# Replacements in an antibody Fv against an HNH nuclease domain-containing protein

The target is an HNH nuclease domain-containing protein: MPKTEEWLDCGPEFPGHQASSLGRIKNPKGKILTPRPHNGALRVDIGKRAVMVHDVILKTFSGNPPNLNYRVKHLNEDRTDNREENLMWAQRKASK

The starting Fv (heavy chain H: and light chain L:, each numbered sequentially; target residues take no prefix) is: VH: QVQLVQSGAEVKKPGSSVKVSCKASGYTFSKYEYEWVRQAPGQGLEWMGIIYLDIDDTDYNQRFKGRVTITADESTSTAYMELSSLRSEDTAVYYCARDDREDGTAFALWGQGTLVTVSS VL: DIVMTQTPLSLSVTPGQPASISCRSSQSLLIGGDDFALHWYLQKPGQSPQLLIYEASNRFSGVPDRFSGSGSGTDFTLKISRVEAEDVGVYYCMQDVQWPVTFGQGTKLEIK

Structure prediction before any mutation:
């Protein structure tokens, strides 16, 4: 089944930006950002800093992480697959 | 072959402007971002700014705000950096560089550099 | 701006011996998770800078395996396990997590 792409405003951390349920990010001018690879995942530049696409998508659709010990987990383990349904906040693994 | 080739050395007077070109070959020019870095003689590297071709946007180091303009001409696959109101401290080698979307690497490809000498 | 501080600023090494260069940033270079936007470049005499290590620990294509990068947060290290004559030049660390992009002041490596 084709999945309908849903767009939501990213809120004040990323002003004027929208994120899609299929892992795309749109700037205030309506342009789709082209992400770059970074250590097996995807990054974009928003404002004056680099951010990971998965952080923007998950914060937009599910809100901020519960605390600083959480990171984004890709359910299918493909760190380039930033569909909202593939992302969740997961607690950092303890150091051994 | 994939490369960035810059325009030749220039000698300028204080108060004038310089425009350095950076021609890309061997790949699709519009697929990338282009950044400019300069190096004064015997000194380190200083970032000047970036142009994002996919979103038609630029960002500049505030140390150069108002004096640097970065542009691109997609029909000639060429990026440009213009620095106005030149001073003797602007004497440097100016580099263009390209970020890489395939390897995720910053400044993976550099031009050969362009010496700009500002003297009265 | 994020200040990048390299130590030492100059290094004189006997061929075959190891070398280590430290880079410390004034702020964390974390982008997300465990990913850091810290990169290492070598500028050989008379040449443009060339990429050695990207994203803290990944060797760029064609870079010999005697070069390695490590670190996290604000503290990063470039190591050369056995220095060779062709390694002469100035080494720079660089961050691109926050604009403006900033470089360390450089570490000149010489053969003694």
């Amino acid at each position: 089944m084709p999945k309908t792409e849903e767009w939501l405003d990213c809120g004040p951390e990323f002003p004027g930006h929208q994120a899609s349920s299929l892992g795309r990010i749109k700037n205030p001018k309506g342009k789709i950002l082209t992400p770059r690879p970074h250590n097996g995942a995807l990054r974009v530049d928003i404002g004056k800093r680099a951010v990971m696409v998965h952080d923007v998508i998950l914060k937009t659709f599910s809100g901020n992480p519960p605390n600083l010990n959480y990171r984004v987990k890709h359910l299918n383990e493909d760190r380039t697959d930033n569909r909202e349904e593939n992302l969740m906040w997961a607690q950092r693994k303890a150091s051994k | 072959q994939v490369q960035l080739v810059q325009s030749g050395a220039e000698v300028k007077k204080p108060g004038s402007s310089v425009k350095v070109s950076c021609k890309a070959s061997g790949y699709t020019f519009s697929k990338y971002e282009y950044e400019w870095v300069r190096q004064a003689p015997g000194q380190g590297l200083e970032w000047m700014g970036i142009i994002y071709l996919d979103i038609d946007d630029t960002d500049y180091n505030q140390r150069f705000k108002g004096r640097v303009t970065i542009t691109a001409d997609e029909s000639t696959s060429t990026a440009y950096m213009e620095l106005s109101s030149l001073r003797s401290e602007d004497t440097a080698v100016y580099y263009c560089a390209r970020d890489d979307r395939e390897d995720g690497t910053a400044f993976a490809l550099w031009g050969q550099g362009t010496l700009v000498t500002v003297s009265s | 701006d994020i200040v990048m501080t390299q130590t030492p600023l100059s290094l004189s090494v006997t061929p075959g011996q190891p070398a280590s260069i430290s880079c410390r940033s004034s702020q964390s270079l974390l982008i997300g998770g465990d990913d850091f936007a810290l990169h290492w470049y070598l500028q050989k005499p008379g040449q443009s800078p060339q990429l050695l290590i990207y994203e803290a620990s990944n060797r760029f294509s064609g870079v010999p395996d005697r070069f390695s990068g490590s670190g996290s947060g604000t503290d990063f290290t470039l190591k050369i396990s056995r220095v060779e004559a062709e390694d002469v030049g100035v080494y720079y660390c660089m961050q691109d997590v926050q604009w403006p992009v900033t470089f360390g002041q450089g570490t000149k490596l010489e053969i003694k």

All structures and binding changes described here are computed predictions, not measurements.

## Step 1: D to E at position L:34

L:D34, in CDR-L1, forms salt bridges with R71 and R92. Should the binder carry E here, its predicted affinity holds about steady, and the starting design stays. L:E34 bridges only to R71, while the backbone of L:G33 gains a hydrogen bond to R92, which may compensate.

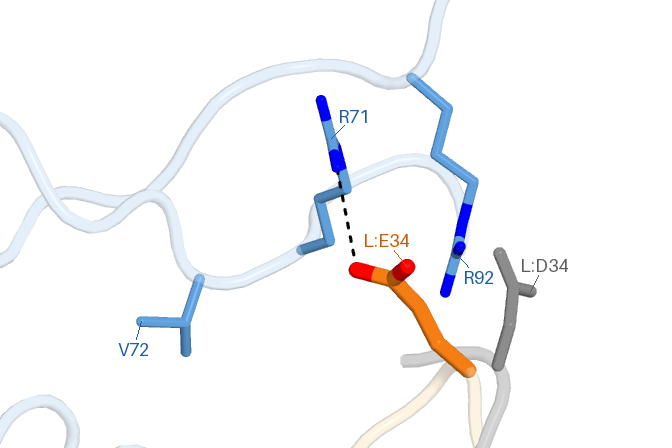
D to E at position L:34, with the old side chain gray, the new one orange, and target residues R71, V72 and R92 blue. Each close-up shows one of several predicted models, with close polar atoms joined by dashes; a bond that most other predictions lack is treated as absent in the text.

## Step 2: R to Y at position H:101

H:R101, in CDR-H3, rests against T34 and hydrogen-bonds to its backbone. The Y variant's predicted engagement fades sharply, so R stays. No reliable pose emerges, but a rigid, neutral ring may substitute poorly for a flexible, positively charged side chain.

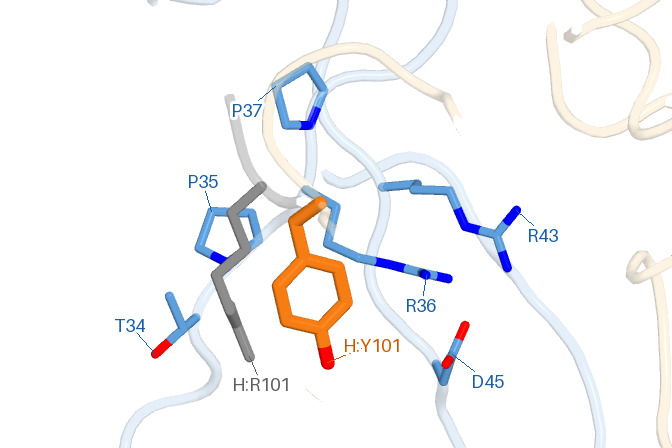
R to Y at position H:101, laid onto the earlier pose beside target T34, P35, R36, P37, R43 and D45.

## Step 3: D to L at position L:35

L:D35, in CDR-L1, lies against H38 and N39, hydrogen-bonds to N39 and forms a salt bridge with R79. After the replacement, the binder is predicted to hold on far more loosely than the best design so far. Its placement is uncertain, though leucine's inability to supply those polar interactions is a likely cause.

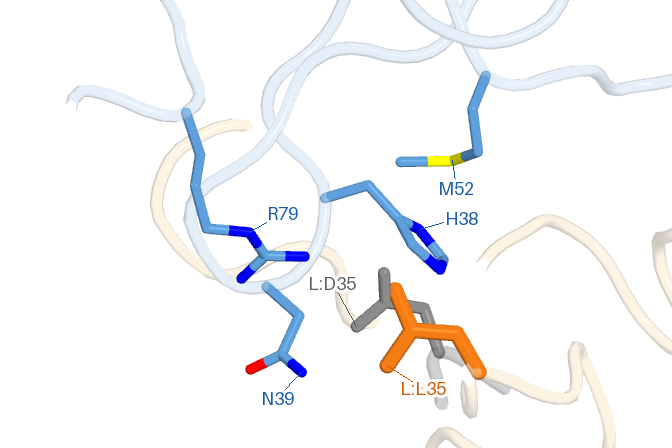
D to L at position L:35, near target H38, N39, M52 and R79.

## Step 4: W to L at position L:99

L:W99, in CDR-L3, packs against D45 and K48 and shares a backbone hydrogen bond with K48. The prediction for the L variant is simple: it binds much worse. There is no dependable pose, but leucine probably cannot cover the surface that the broad indole does.

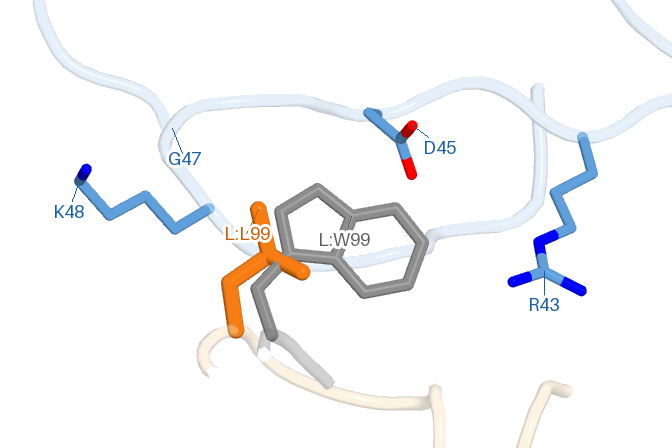
W to L at position L:99, near target R43, D45, G47 and K48.

## Step 5: R to K at position H:101

Here it is lysine that stands in for the arginine packed against T34 and bonded to its backbone. The resulting binder is modelled as about as tight as the best design so far, which stays. H:K101 keeps the hydrogen bond without the packing, and L:W99 gains contact with R49. Another long, cationic donor apparently suffices.

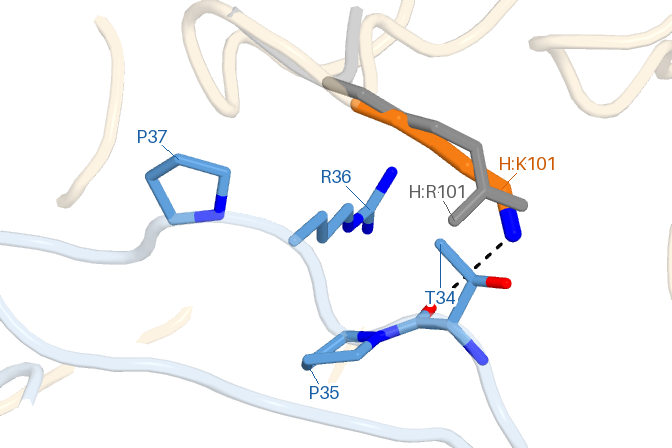
R to K at position H:101, near target T34, P35, R36 and P37.

## Step 6: G to R at position H:104

H:G104, in CDR-H3, only grazes P37. Swap in arginine and the binder ends up far weaker in the prediction, with no trustworthy pose. There may be no room for so large a side chain, or the loop may need glycine's backbone freedom.

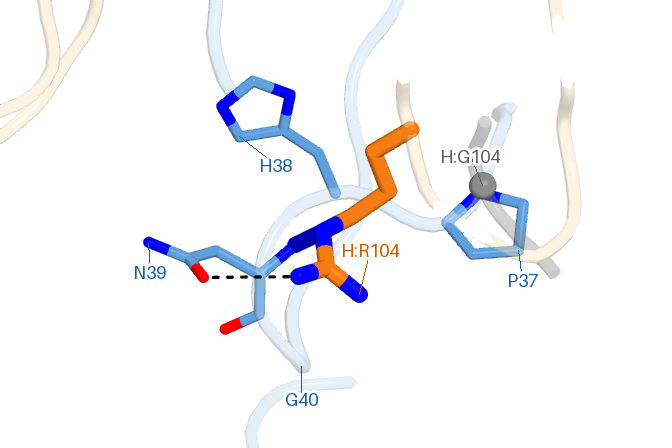
G to R at position H:104, near target P37, H38, N39 and G40.

## Step 7: D to R at position L:35

This replacement reverses the charge of L:D35, which contacts H38 and N39 and pairs with R79. Should the binder carry it, affinity is expected to fall steeply. The complex cannot be placed with confidence, but the salt bridge is presumably lost, and repulsion from R79 may add to the cost.

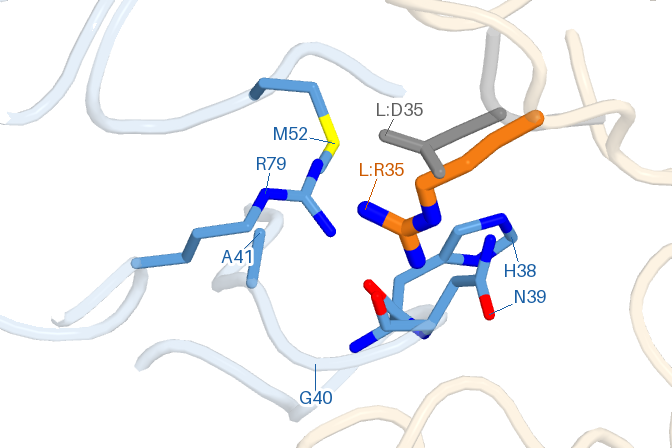
D to R at position L:35, laid onto the earlier pose beside target H38, N39, G40, A41, M52 and R79.

## Step 8: D to S at position L:96

L:D96, in CDR-L3, holds R43 through a salt bridge and a hydrogen bond from its own backbone. The S variant's computed engagement drops greatly, and its pose is unsettled. Serine could still offer the backbone bond, so the missing charge is the likelier explanation.

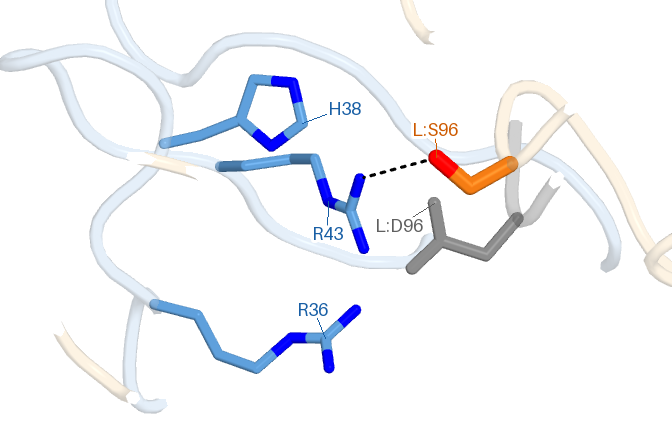
D to S at position L:96, near target R36, H38 and R43.

## Step 9: W to V at position L:99

Valine replaces the tryptophan that lies across D45 and K48. After this change, the modelled binder holds the target much more loosely than the best design so far. No clear pose is available, but the result matches leucine's and suggests that smaller aliphatic side chains cannot reproduce the ring's packing.

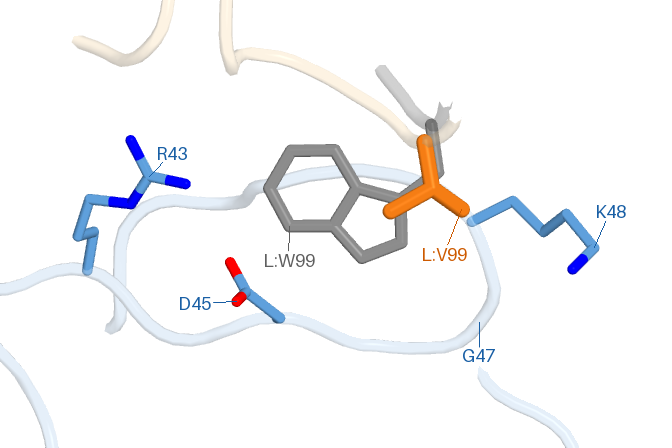
W to V at position L:99, laid onto the earlier pose beside target R43, D45, G47 and K48.

## Step 10: N to M at position L:58

L:N58, in CDR-L2, just brushes N39. The M variant, by prediction, binds about the same, so the starting design still stands. Methionine finds no lasting contact, and L:E55 loses its hydrogen bond to H38. Neither that bond nor the asparagine appears to contribute much here.

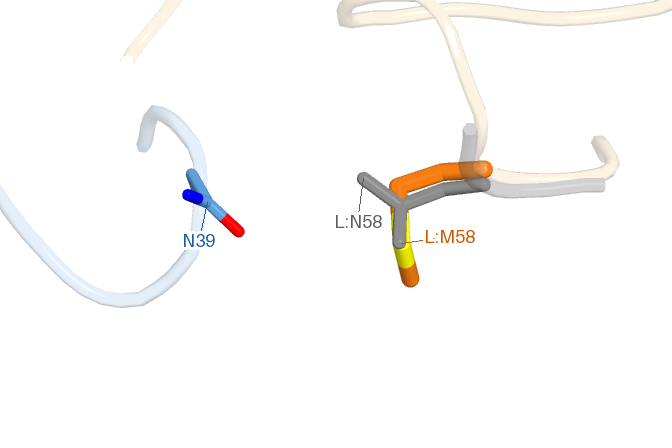
N to M at position L:58, near target N39.

## Step 11: D to Y at position H:103

Now it is H:D103, in CDR-H3 and in only glancing contact with P37, that becomes tyrosine. The result is predicted to be a tighter binder and is carried forward as the best design so far.

H:Y103 also scarcely reaches P37, and H:R101 now sits near the like-charged R36, which should not help. The contacts do not explain the gain.

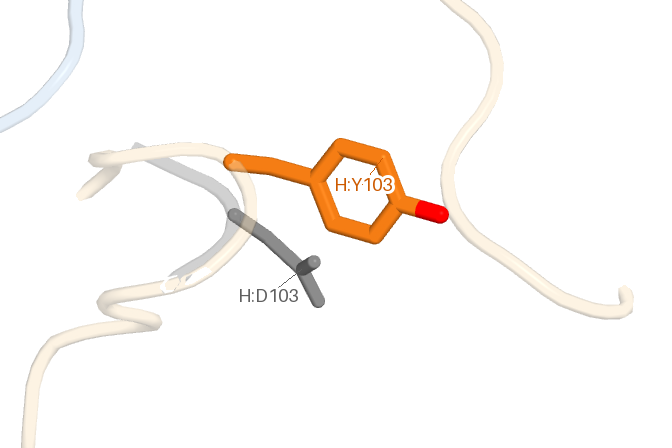
D to Y at position H:103, with no target residue close enough to be drawn.

## Step 12: D to I at position L:35

With H:Y103 in place, L:D35 touches H38, hydrogen-bonds to N39 and pairs with R79. Swap in isoleucine and the computed binding ends up far weaker. The pose is unreliable, but as with leucine, a hydrocarbon probably cannot make up for the lost carboxylate.

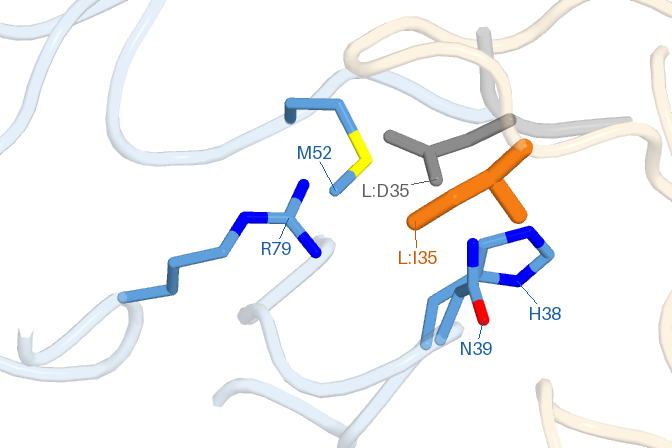
D to I at position L:35, laid onto the earlier pose beside target H38, N39, M52 and R79.

## Step 13: R to K at position H:101

This replacement is now made alongside H:Y103, where H:R101 lies close to R36. Should the binder carry lysine, its expected affinity is about unchanged, and arginine stays. H:K101 puts the same charge near R36, which may be why the exchange matters little.

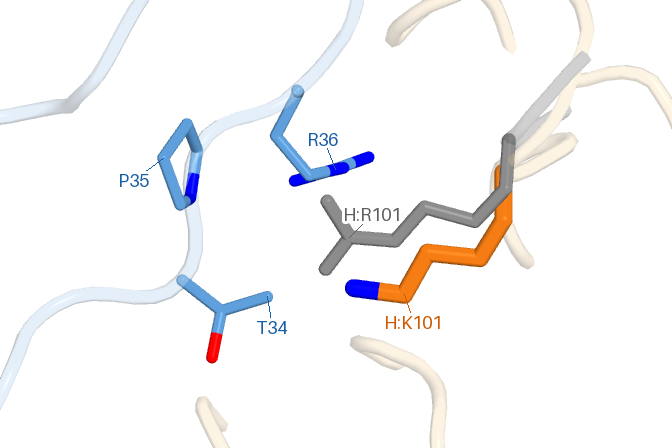
R to K at position H:101, near target T34, P35 and R36.

## Step 14: G to S at position L:32

L:G32, in CDR-L1, makes only faint contact with M52 and D55. The S variant's predicted engagement intensifies, and L:S32 joins H:Y103 in the best design so far. Serine hydrogen-bonds to D55, so the gain plausibly comes from a small donor reaching an acid that glycine leaves unengaged.

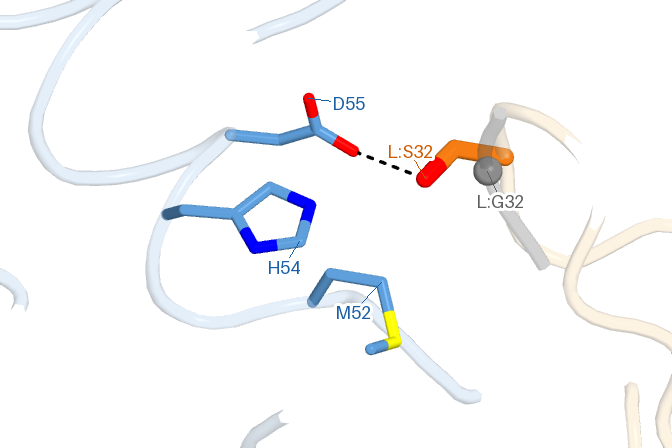
G to S at position L:32, near target M52, H54 and D55.

## Step 15: D to L at position H:54

H:D54, in CDR-H2, hydrogen-bonds to the backbone and side chain of T34. After the change to leucine, the binder is predicted to hold on far more loosely than the best design so far. No firm pose results, but a nonpolar side chain cannot accept those bonds, which is the probable cost.

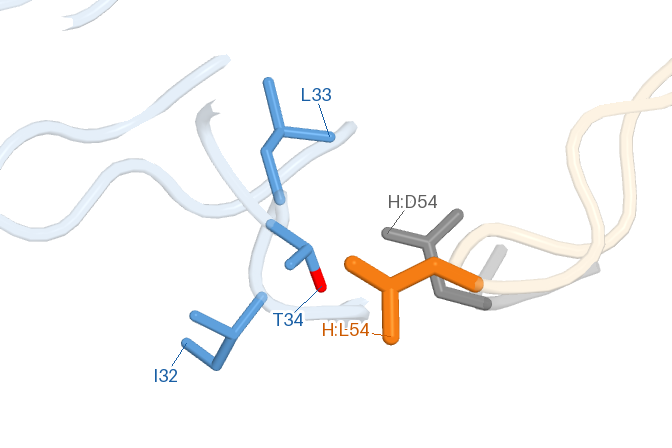
D to L at position H:54, laid onto the earlier pose beside target I32, L33 and T34.

## Step 16: D to N at position L:35

Asparagine keeps roughly the shape of L:D35, the partner of H38, N39 and R79, without its charge. The computed verdict is that this variant binds much worse, so D stays.

L:N35 packs against H38 and M52 and still hydrogen-bonds to N39, but the R79 salt bridge is gone. Also lost are the H:D56 salt bridge to K31, H:R101 packing against R36 and the L:E55 hydrogen bond to H38. These may contribute, but loss of negative charge is common to every replacement here and is the simplest explanation.

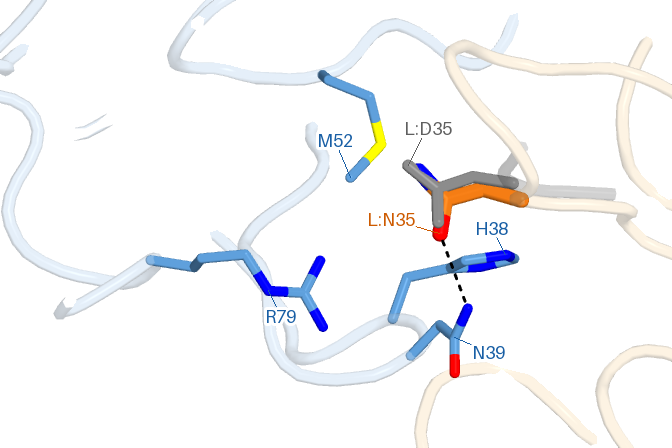
D to N at position L:35, near target H38, N39, M52 and R79.

## Step 17: Y to L at position H:32

Here it is H:Y32, in CDR-H1 and without persistent target contact, that becomes leucine. The resulting binder is predicted to be tighter than the best design so far, and the replacement is kept.

H:L32 only skims R36. Meanwhile H:R101 stops packing against R36, L:D34 loses its bridge to R92, and L:E55 loses its hydrogen bond to H38. These changes do not account for the improvement, though the smaller side chain may let nearby loops settle differently.

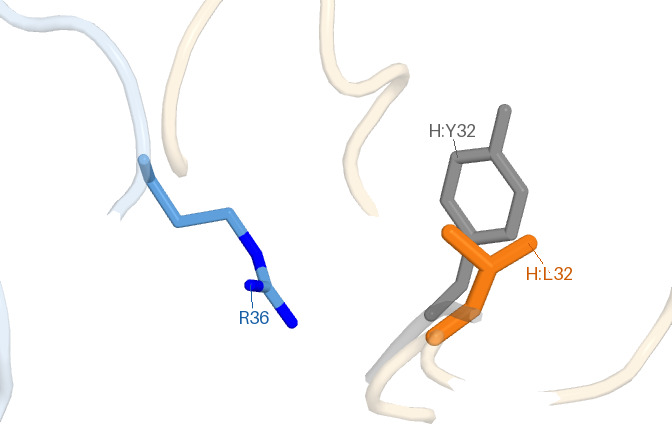
Y to L at position H:32, near target R36.

## The resulting design

The best design overall is: VH: QVQLVQSGAEVKKPGSSVKVSCKASGYTFSKLEYEWVRQAPGQGLEWMGIIYLDIDDTDYNQRFKGRVTITADESTSTAYMELSSLRSEDTAVYYCARDDREYGTAFALWGQGTLVTVSS VL: DIVMTQTPLSLSVTPGQPASISCRSSQSLLISGDDFALHWYLQKPGQSPQLLIYEASNRFSGVPDRFSGSGSGTDFTLKISRVEAEDVGVYYCMQDVQWPVTFGQGTKLEIK

It carries D to Y at position H:103, G to S at position L:32 and Y to L at position H:32. It is predicted to bind far better than the start, and its interface is modelled with confidence.

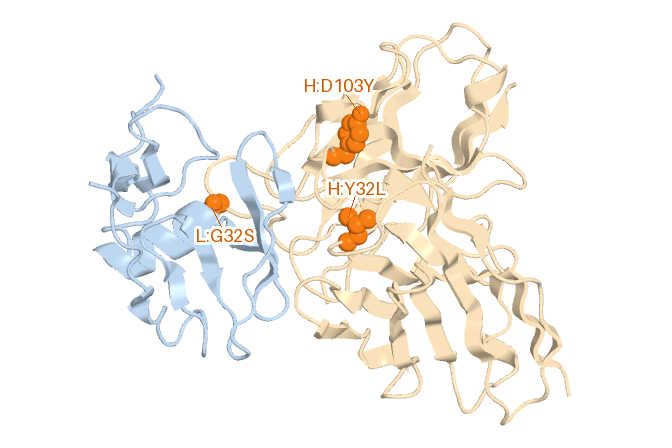
The whole final complex, with the target pale blue, the binder pale orange and the side chains that differ from the start as orange spheres.

## What this target wants from a binder

The predictions favor acidic side chains facing the target's basic ones. The evidence is strongest for L:D35 against R79, followed by L:D96 against R43, while L:34 reaches R71 with either D or E. The final model also pairs H:E33 and H:D99 with R36, H:D56 with K31 and H:D59 with K48, although no step tests them.

Around these charges, the predictions favor the broad ring of L:W99 over D45 and K48, an acceptor such as H:D54 at T34, and the small donor L:S32 at D55. H:I55 and L:I31 supply untested hydrophobic packing, and H:101 takes R or K about equally. Tyrosine at H:103 and leucine at H:32 are preferred despite hardly touching the target, so peripheral positions deserve attention too.

The predictions argue against removing the charge at L:35 or L:96, shrinking L:W99 to an aliphatic residue, and placing leucine at H:54, tyrosine at H:101 or arginine at H:104.